# Substitutions in a nanobody designed against STARD6

The target was human StAR-related lipid transfer protein 6 (STARD6).

Target sequence: MDFKAIAQQTAQEVLGYNRDTSGWKVVKTSKKITVSSKASRKFHGNLYRVEGIIPESPAKLSDFLYQTGDRITWDKSLQVYNMVHRIDSDTFICHTITQSFAVGSISPRDFIDLVYIKRYEGNMNIISSKSVDFPEYPPSSNYIRGYNHPCGFVCSPMEENPAYSKLVMFVQTEMRGKLSPSIIEKTMPSNLVNFILNAKDGIKAHRTPSRRGFHHNSHS

Starting nanobody, numbered sequentially along the chain: QVQLVESGGGMVQPGGSLRLSCAASGFTFKDYAMSWVRRAPGKGPEWVSTISYSGRSTSYADSVKGRFTISRDNAKNTLYLQMNSLKPEDTALYYCAKAQYYLFSGTYSFDVWGQGTQVTVSS

A model of the two together, with the target as the first chain:
Amino acid sequence: MDFKAIAQQTAQEVLGYNRDTSGWKVVKTSKKITVSSKASRKFHGNLYRVEGIIPESPAKLSDFLYQTGDRITWDKSLQVYNMVHRIDSDTFICHTITQSFAVGSISPRDFIDLVYIKRYEGNMNIISSKSVDFPEYPPSSNYIRGYNHPCGFVCSPMEENPAYSKLVMFVQTEMRGKLSPSIIEKTMPSNLVNFILNAKDGIKAHRTPSRRGFHHNSHS
Amino acid sequence: QVQLVESGGGMVQPGGSLRLSCAASGFTFKDYAMSWVRRAPGKGPEWVSTISYSGRSTSYADSVKGRFTISRDNAKNTLYLQMNSLKPEDTALYYCAKAQYYLFSGTYSFDVWGQGTQVTVSS
């Protein structure tokens, strides 16, 4: 399996979603966050687009979104987010386990996702993801193995204020198991609004002076 | 308190070999992929190699492929790098790392918890 080729193709699909203006139906607007959807061409379900403004520079927002070690501290939808293999400097395989959703009606799923990070012209940064078969991490009896079709984040500068970022997220998740699509449609828009709000809160907390005093940054 | 302690560096002539070790504590070692990263004088950090959480999959930078072998012992919480056919270009401070790397801040970012181990390849 050529993971790099899959990663590059997935990034092109996400870029295509970001440029596509047709067929989107707004399904929720809350706190200046807009969730839109249309039918997926990959499975029986929806492709979601979530858009919001983050009061943080594109560089810092991109770094924040890409820090896998910090992901579960702000992403309240996840209980586990681990890198289980790295293909090269910008391409990784991650294992995620979700929290339960819809007041327990959606039990946790796990995912094995190929993650690819690419910078485009105009300081547009894309994290793209897609579920892959990684034979050394087979499905377990502990979780239903879900499947993420091409998905990810598009982070770009706001034209009016380049110190702020426009964040667009695409979500195309096949939850699998014996689960009605209607329960997903009822709950996903609010969960996606909450994702953006939690990211905002997380990046705000990241700016707070260290409570432990010394912070040695070994990155250079 | 993640702690990573690298060892096994030294001075060696071109064509020589070294075996690096990294002792890990403060996290469940067997649940994570582990990487070697190096920093040569005057350069930014360079990814060298990664081994999957179970040890069954490996990946290498093109510059070291065929010469370096990454391995792990999950029972001992230890990561290794066997370096053969060493070249002067391999001279660097070598770190082991658990964290994922990012490229958007002008360099890539990774967590490095040890001080590294120096490898010097010269005649």

All structures and binding outcomes here were computed predictions, not laboratory measurements.

## Step 1: S57T

S57T, in the binder's CDR2, probably impaired binding, according to the prediction. The original serine lay against target H85 and hydrogen-bonded to target E136, whereas the threonine variant could not be placed reliably on the target. Threonine kept the hydroxyl but added a methyl group, which may have crowded the site or turned the hydroxyl away from its partner. The starting design remained the current lead.

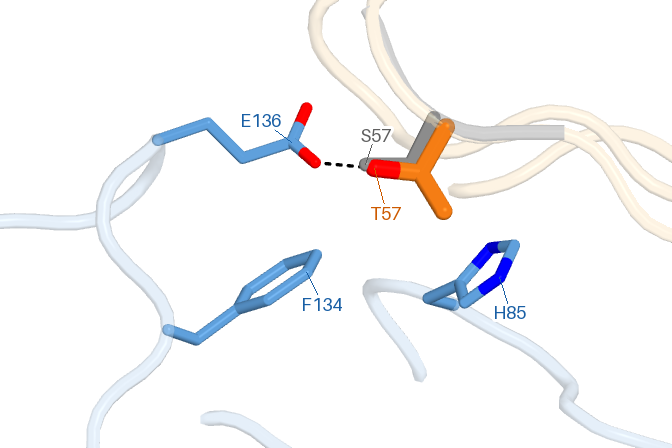
S57T is shown with the old side chain in gray, the new one in orange, and target H85, F134 and E136 in blue. Here and below, any dashes link polar atoms that lie close in one sampled model; a bond that most other predictions lack is treated as absent in the text.

## Step 2: D111N

Given D111N in CDR3, the model expected greatly diminished binding. The aspartate had only grazed target S218 and H219, yet the asparagine variant yielded no trustworthy complex. Such marginal contacts did not explain so large a loss. Because the substitution removed a charge with little change in size, the carboxylate may have helped hold the loop in shape. D111 was retained.

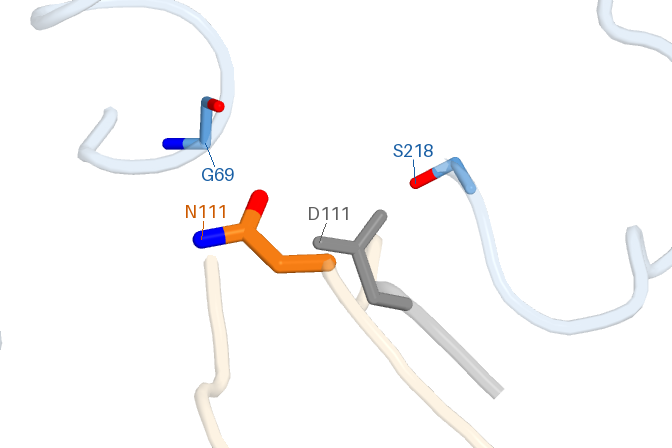
D111N is shown with target G69 and S218, the old binder superimposed on the new pose.

## Step 3: Y53W

The CDR2 variant Y53W brought a large gain in predicted affinity. Like the tyrosine, the tryptophan made a backbone-to-backbone hydrogen bond with target V84 and rested against target V84, E136 and Y137, although the tyrosine's hydrogen bond to the E136 backbone disappeared. Elsewhere, binder A99 gained contact with target M83 and binder S105 hydrogen-bonded to target D63, while binder Y102 lost contact with target I117.

The broader indole ring plausibly covered the valine and tyrosine surfaces better, outweighing the lost bond, though the distant changes may also have contributed. This variant became the current lead.

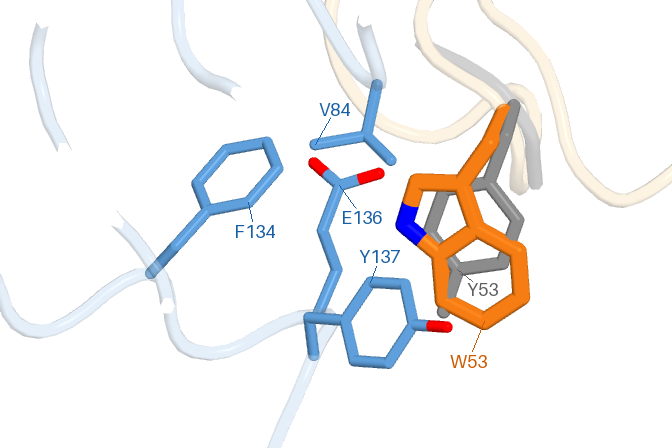
Y53W is shown with target V84, F134, E136 and Y137.

## Step 4: L103N

When L103N was introduced into CDR3 of the current lead, modelled binding was severely weakened. The leucine had lain against target D63 and Q67; with asparagine, the binder's placement became uncertain. Polar neighbours did not necessarily call for a polar partner, since their side chains also contained carbon surface that leucine could cover. Losing that cover was a likely cause, and the leucine stayed.

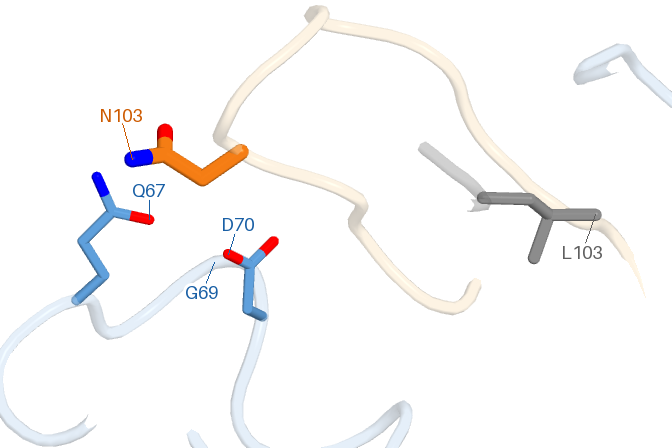
L103N is shown with target Q67, G69 and D70, the old binder overlaid on the new pose.

## Step 5: Q100I

Put simply, Q100I in CDR3 was predicted to make the binder stick far less tightly. The glutamine had hydrogen-bonded to target R86 through its backbone, and no dependable arrangement emerged for the isoleucine variant. Isoleucine offered the same backbone groups, so that contact alone did not explain the result. Its branched, nonpolar side chain may have favored another loop conformation. The substitution was dropped.

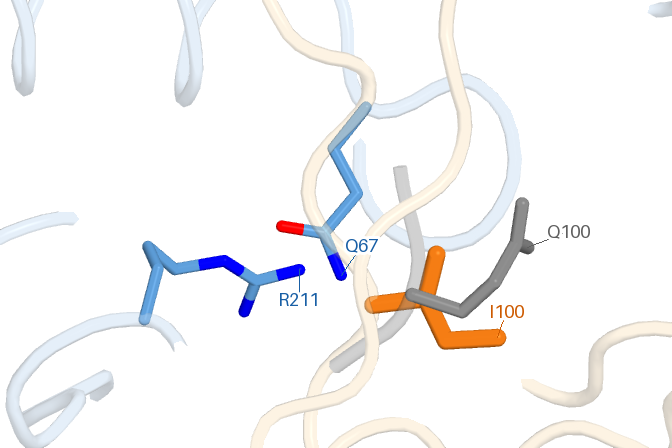
Q100I is shown with target Q67 and R211, the old binder superimposed on the new pose.

## Step 6: A99D

A99D, in CDR3, probably improved binding, as judged by the model. The alanine had touched target M83, whereas the aspartate hydrogen-bonded to target T68 and lay against G69 beside it. The binder shifted on the target, and its F104 lost contact with target S62 and I127.

A carboxylate could accept a hydrogen bond where a methyl group could not, and this new polar anchor seemed to outweigh the packing given up. A99D joined Y53W in the current lead.

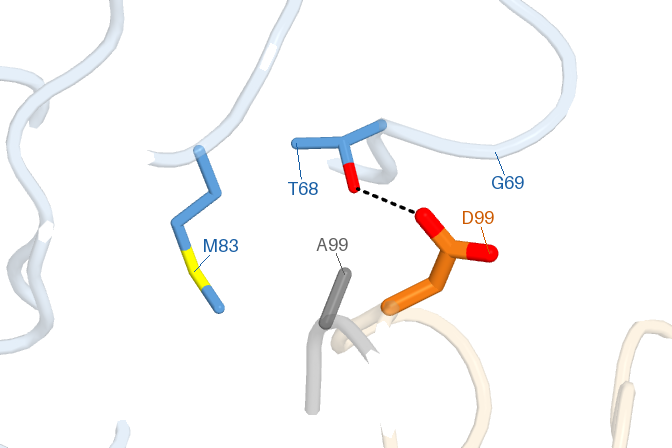
A99D is shown with target T68, G69 and M83.

## Step 7: S35Q

Given S35Q in CDR1, the model expected essentially unaltered binding. The serine had scarcely reached target M83 and R86. The longer glutamine pressed against M83 and hydrogen-bonded to R86, and the binder's position changed. The cost of ordering a flexible side chain, or of moving the binder, may have cancelled the benefit of these added contacts. The current lead kept S35.

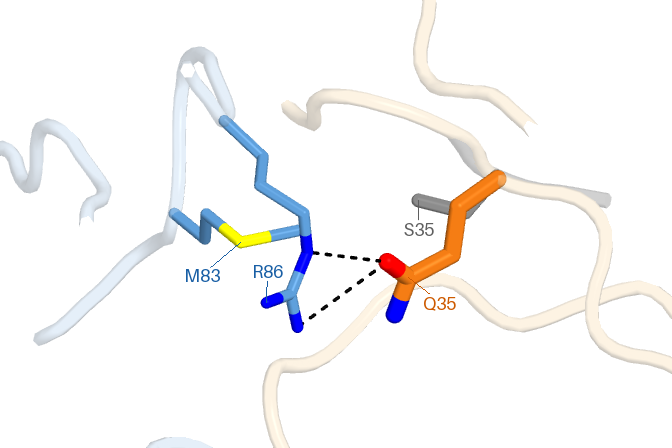
S35Q is shown with target M83 and R86.

## Step 8: R56K

The CDR2 variant R56K showed a loss of predicted affinity. Lysine, like arginine, leaned on target E136, but the binder settled differently. Binder Y32 lost its hydrogen bond to target N82, and binder A33 lost both its backbone pairing with target M83 and its contact with target H85.

In exchange, the backbone of binder D31 bonded to target Y137, binder W53 bonded to the target E136 backbone, and binder D99 touched target M83. These gains apparently did not make up for the disturbance along the target strand, even with the positive charge conserved. Lysine was not carried forward.

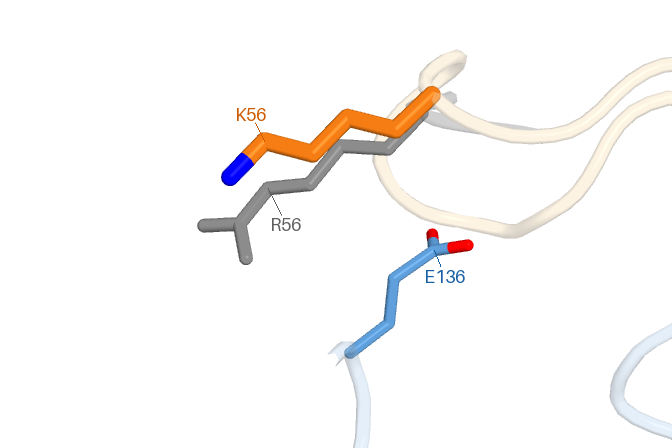
R56K is shown with target E136.

## Step 9: R56N

When R56N was introduced into the current lead, computed binding was left essentially unchanged. Asparagine still rested on target E136. The binder moved, and its N-terminal Q1 met target H216, hydrogen-bonding to that residue's backbone and to target N217. The result suggested that a positive charge beside E136 was dispensable, although the new terminal contacts could have masked a cost. The current lead stayed as it was.

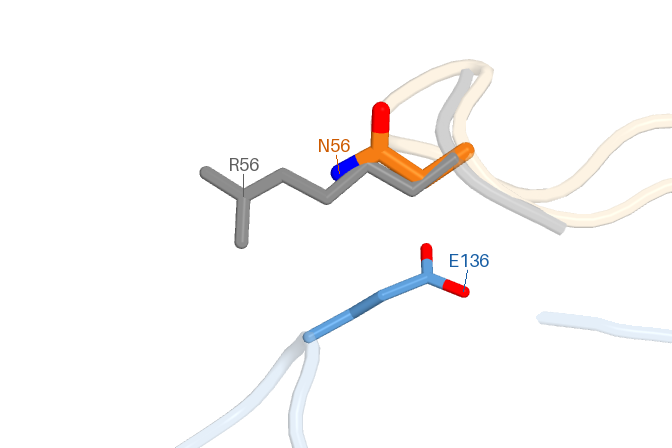
R56N is shown with target E136.

## Step 10: R56G

Put simply, R56G was predicted to make the binder stick slightly more tightly. Glycine gave up most of the arginine's contact with target E136, but the backbone of neighbouring binder S57 gained a hydrogen bond to that glutamate.

With lysine worse and asparagine about level, this position seemed to matter more for how the loop sat than for its charge. Glycine's conformational freedom may have let the backbone turn toward E136. R56G was added to the current lead, alongside Y53W and A99D.

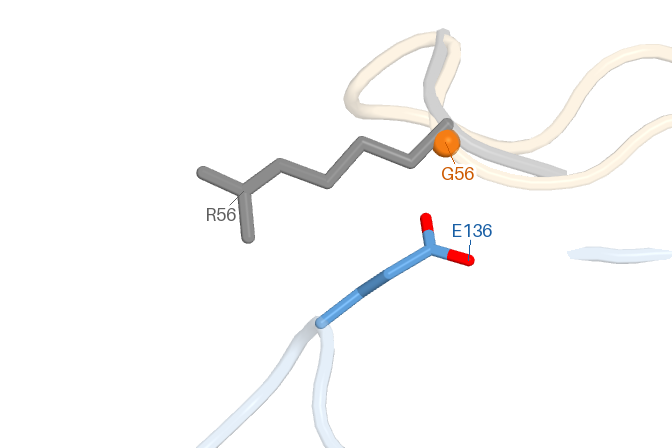
R56G is shown with target E136.

## Step 11: T50L

T50L, in CDR2, probably impaired binding severely, going by the prediction. The threonine had fitted against target H85 and R86, and the model found no convincing placement for the leucine variant. Leucine was larger and lacked a hydroxyl, so it may have been too bulky or too nonpolar for this close approach to the target strand. T50 was kept.

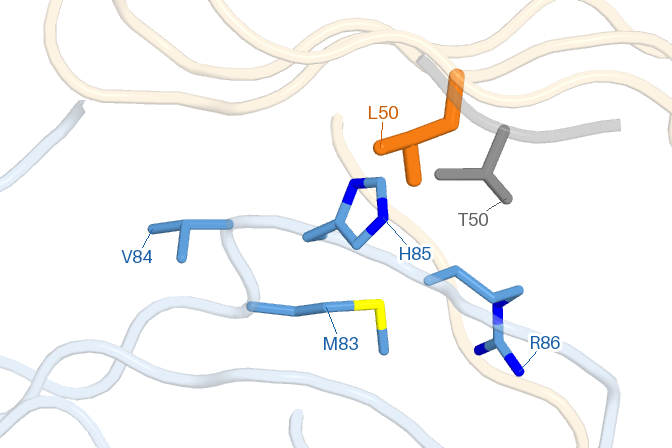
T50L is shown with target M83, V84, H85 and R86.

## Step 12: A33T

Given A33T in CDR1, the model expected sharply diminished binding. The alanine had paired backbone to backbone with target M83 while nestling against target M83, V84 and H85. With threonine, the complex was no longer well defined. Backbone pairing required the chains to lie close together, and a branched side chain plausibly pushed them apart. The alanine stayed.

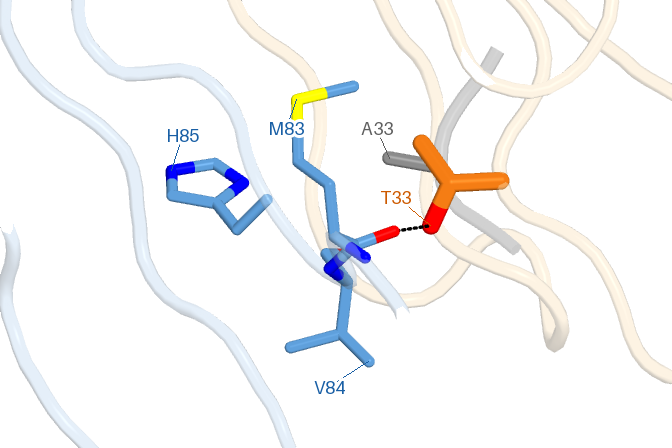
A33T is shown with target M83, V84 and H85.

## Step 13: Y32H

The CDR1 variant Y32H showed a large loss of predicted affinity. The tyrosine had both lain against target N82 and hydrogen-bonded to it, while the histidine variant gave no reliable binding geometry. Although also aromatic and able to form hydrogen bonds, histidine was shorter and perhaps could not fill both roles at that distance. The current lead kept Y32.

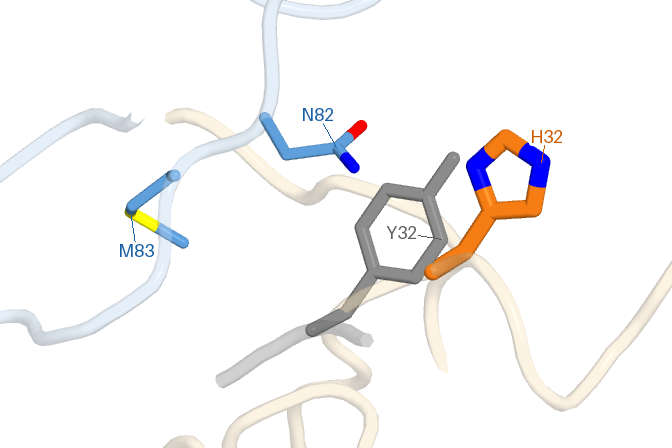
Y32H is shown with target N82 and M83.

## Step 14: S109I

When S109I was introduced into CDR3 of the current lead, modelled binding was weakened. The serine had brushed target F214, but the isoleucine made no consistent contact, and the binder shifted. Binder D99 traded its side-chain hydrogen bond to target T68 for one from its backbone and touched target M83. Binder Y101 bonded to the backbone of target Y66, while binder S105 left target K60.

The added hydrophobic bulk thus found no steady partner and may have acted indirectly, by rearranging the loop. It was not retained.

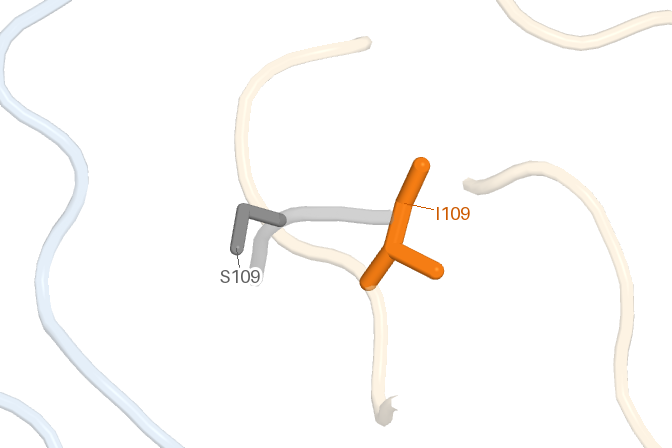
S109I is shown with no target residue near enough to be drawn.

## The best design and what STARD6 wants from a binder

The best design of the series combined Y53W, R56G and A99D. It ranked far above the start in predicted binding, and its interface was modelled with confidence.

Final sequence: QVQLVESGGGMVQPGGSLRLSCAASGFTFKDYAMSWVRRAPGKGPEWVSTISWSGGSTSYADSVKGRFTISRDNAKNTLYLQMNSLKPEDTALYYCAKDQYYLFSGTYSFDVWGQGTQVTVSS

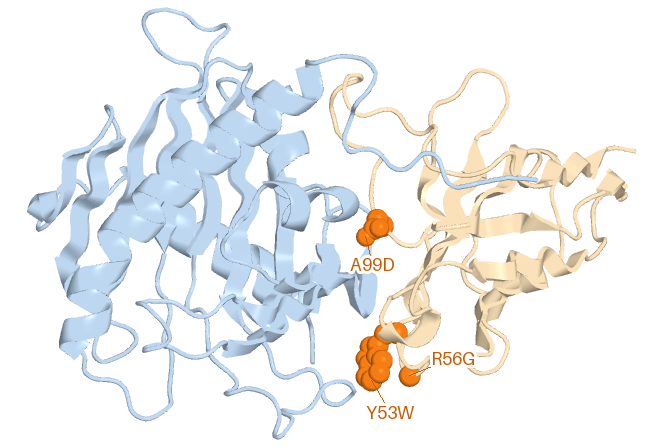
The whole final complex is shown with the target in pale blue, the binder in pale orange, and the Y53W, R56G and A99D positions as orange spheres.

The predictions favored a close fit along the target strand from N82 to D88. On the binder, this called for tyrosine at 32, a small alanine at 33 and a compact threonine at 50, with W47 and S59 meeting the strand farther along. Binder positions 33 and 53 supplied the backbone pairing.

Around target E136 and Y137, the predictions favored a broad aromatic ring at binder position 53 and small hydrogen-bonding serines at 52, 54 and 57, of which only the last was varied. Position 56 needed no positive charge, and glycine had a slight edge there.

In CDR3, they favored aspartate at 99 to bond with target T68, glutamine at 100, and a nonpolar leucine at 103 against target D63, Y66 and Q67. Binder F104, S105 and Y108 also gathered around target D63, though alternatives were not tested.

The predictions argued against extra bulk at binder positions 33, 50 and 57, histidine at 32, lysine at 56, asparagine at 103, and isoleucine at 100 or 109. They also favored keeping aspartate at binder position 111, despite how little it touched the target.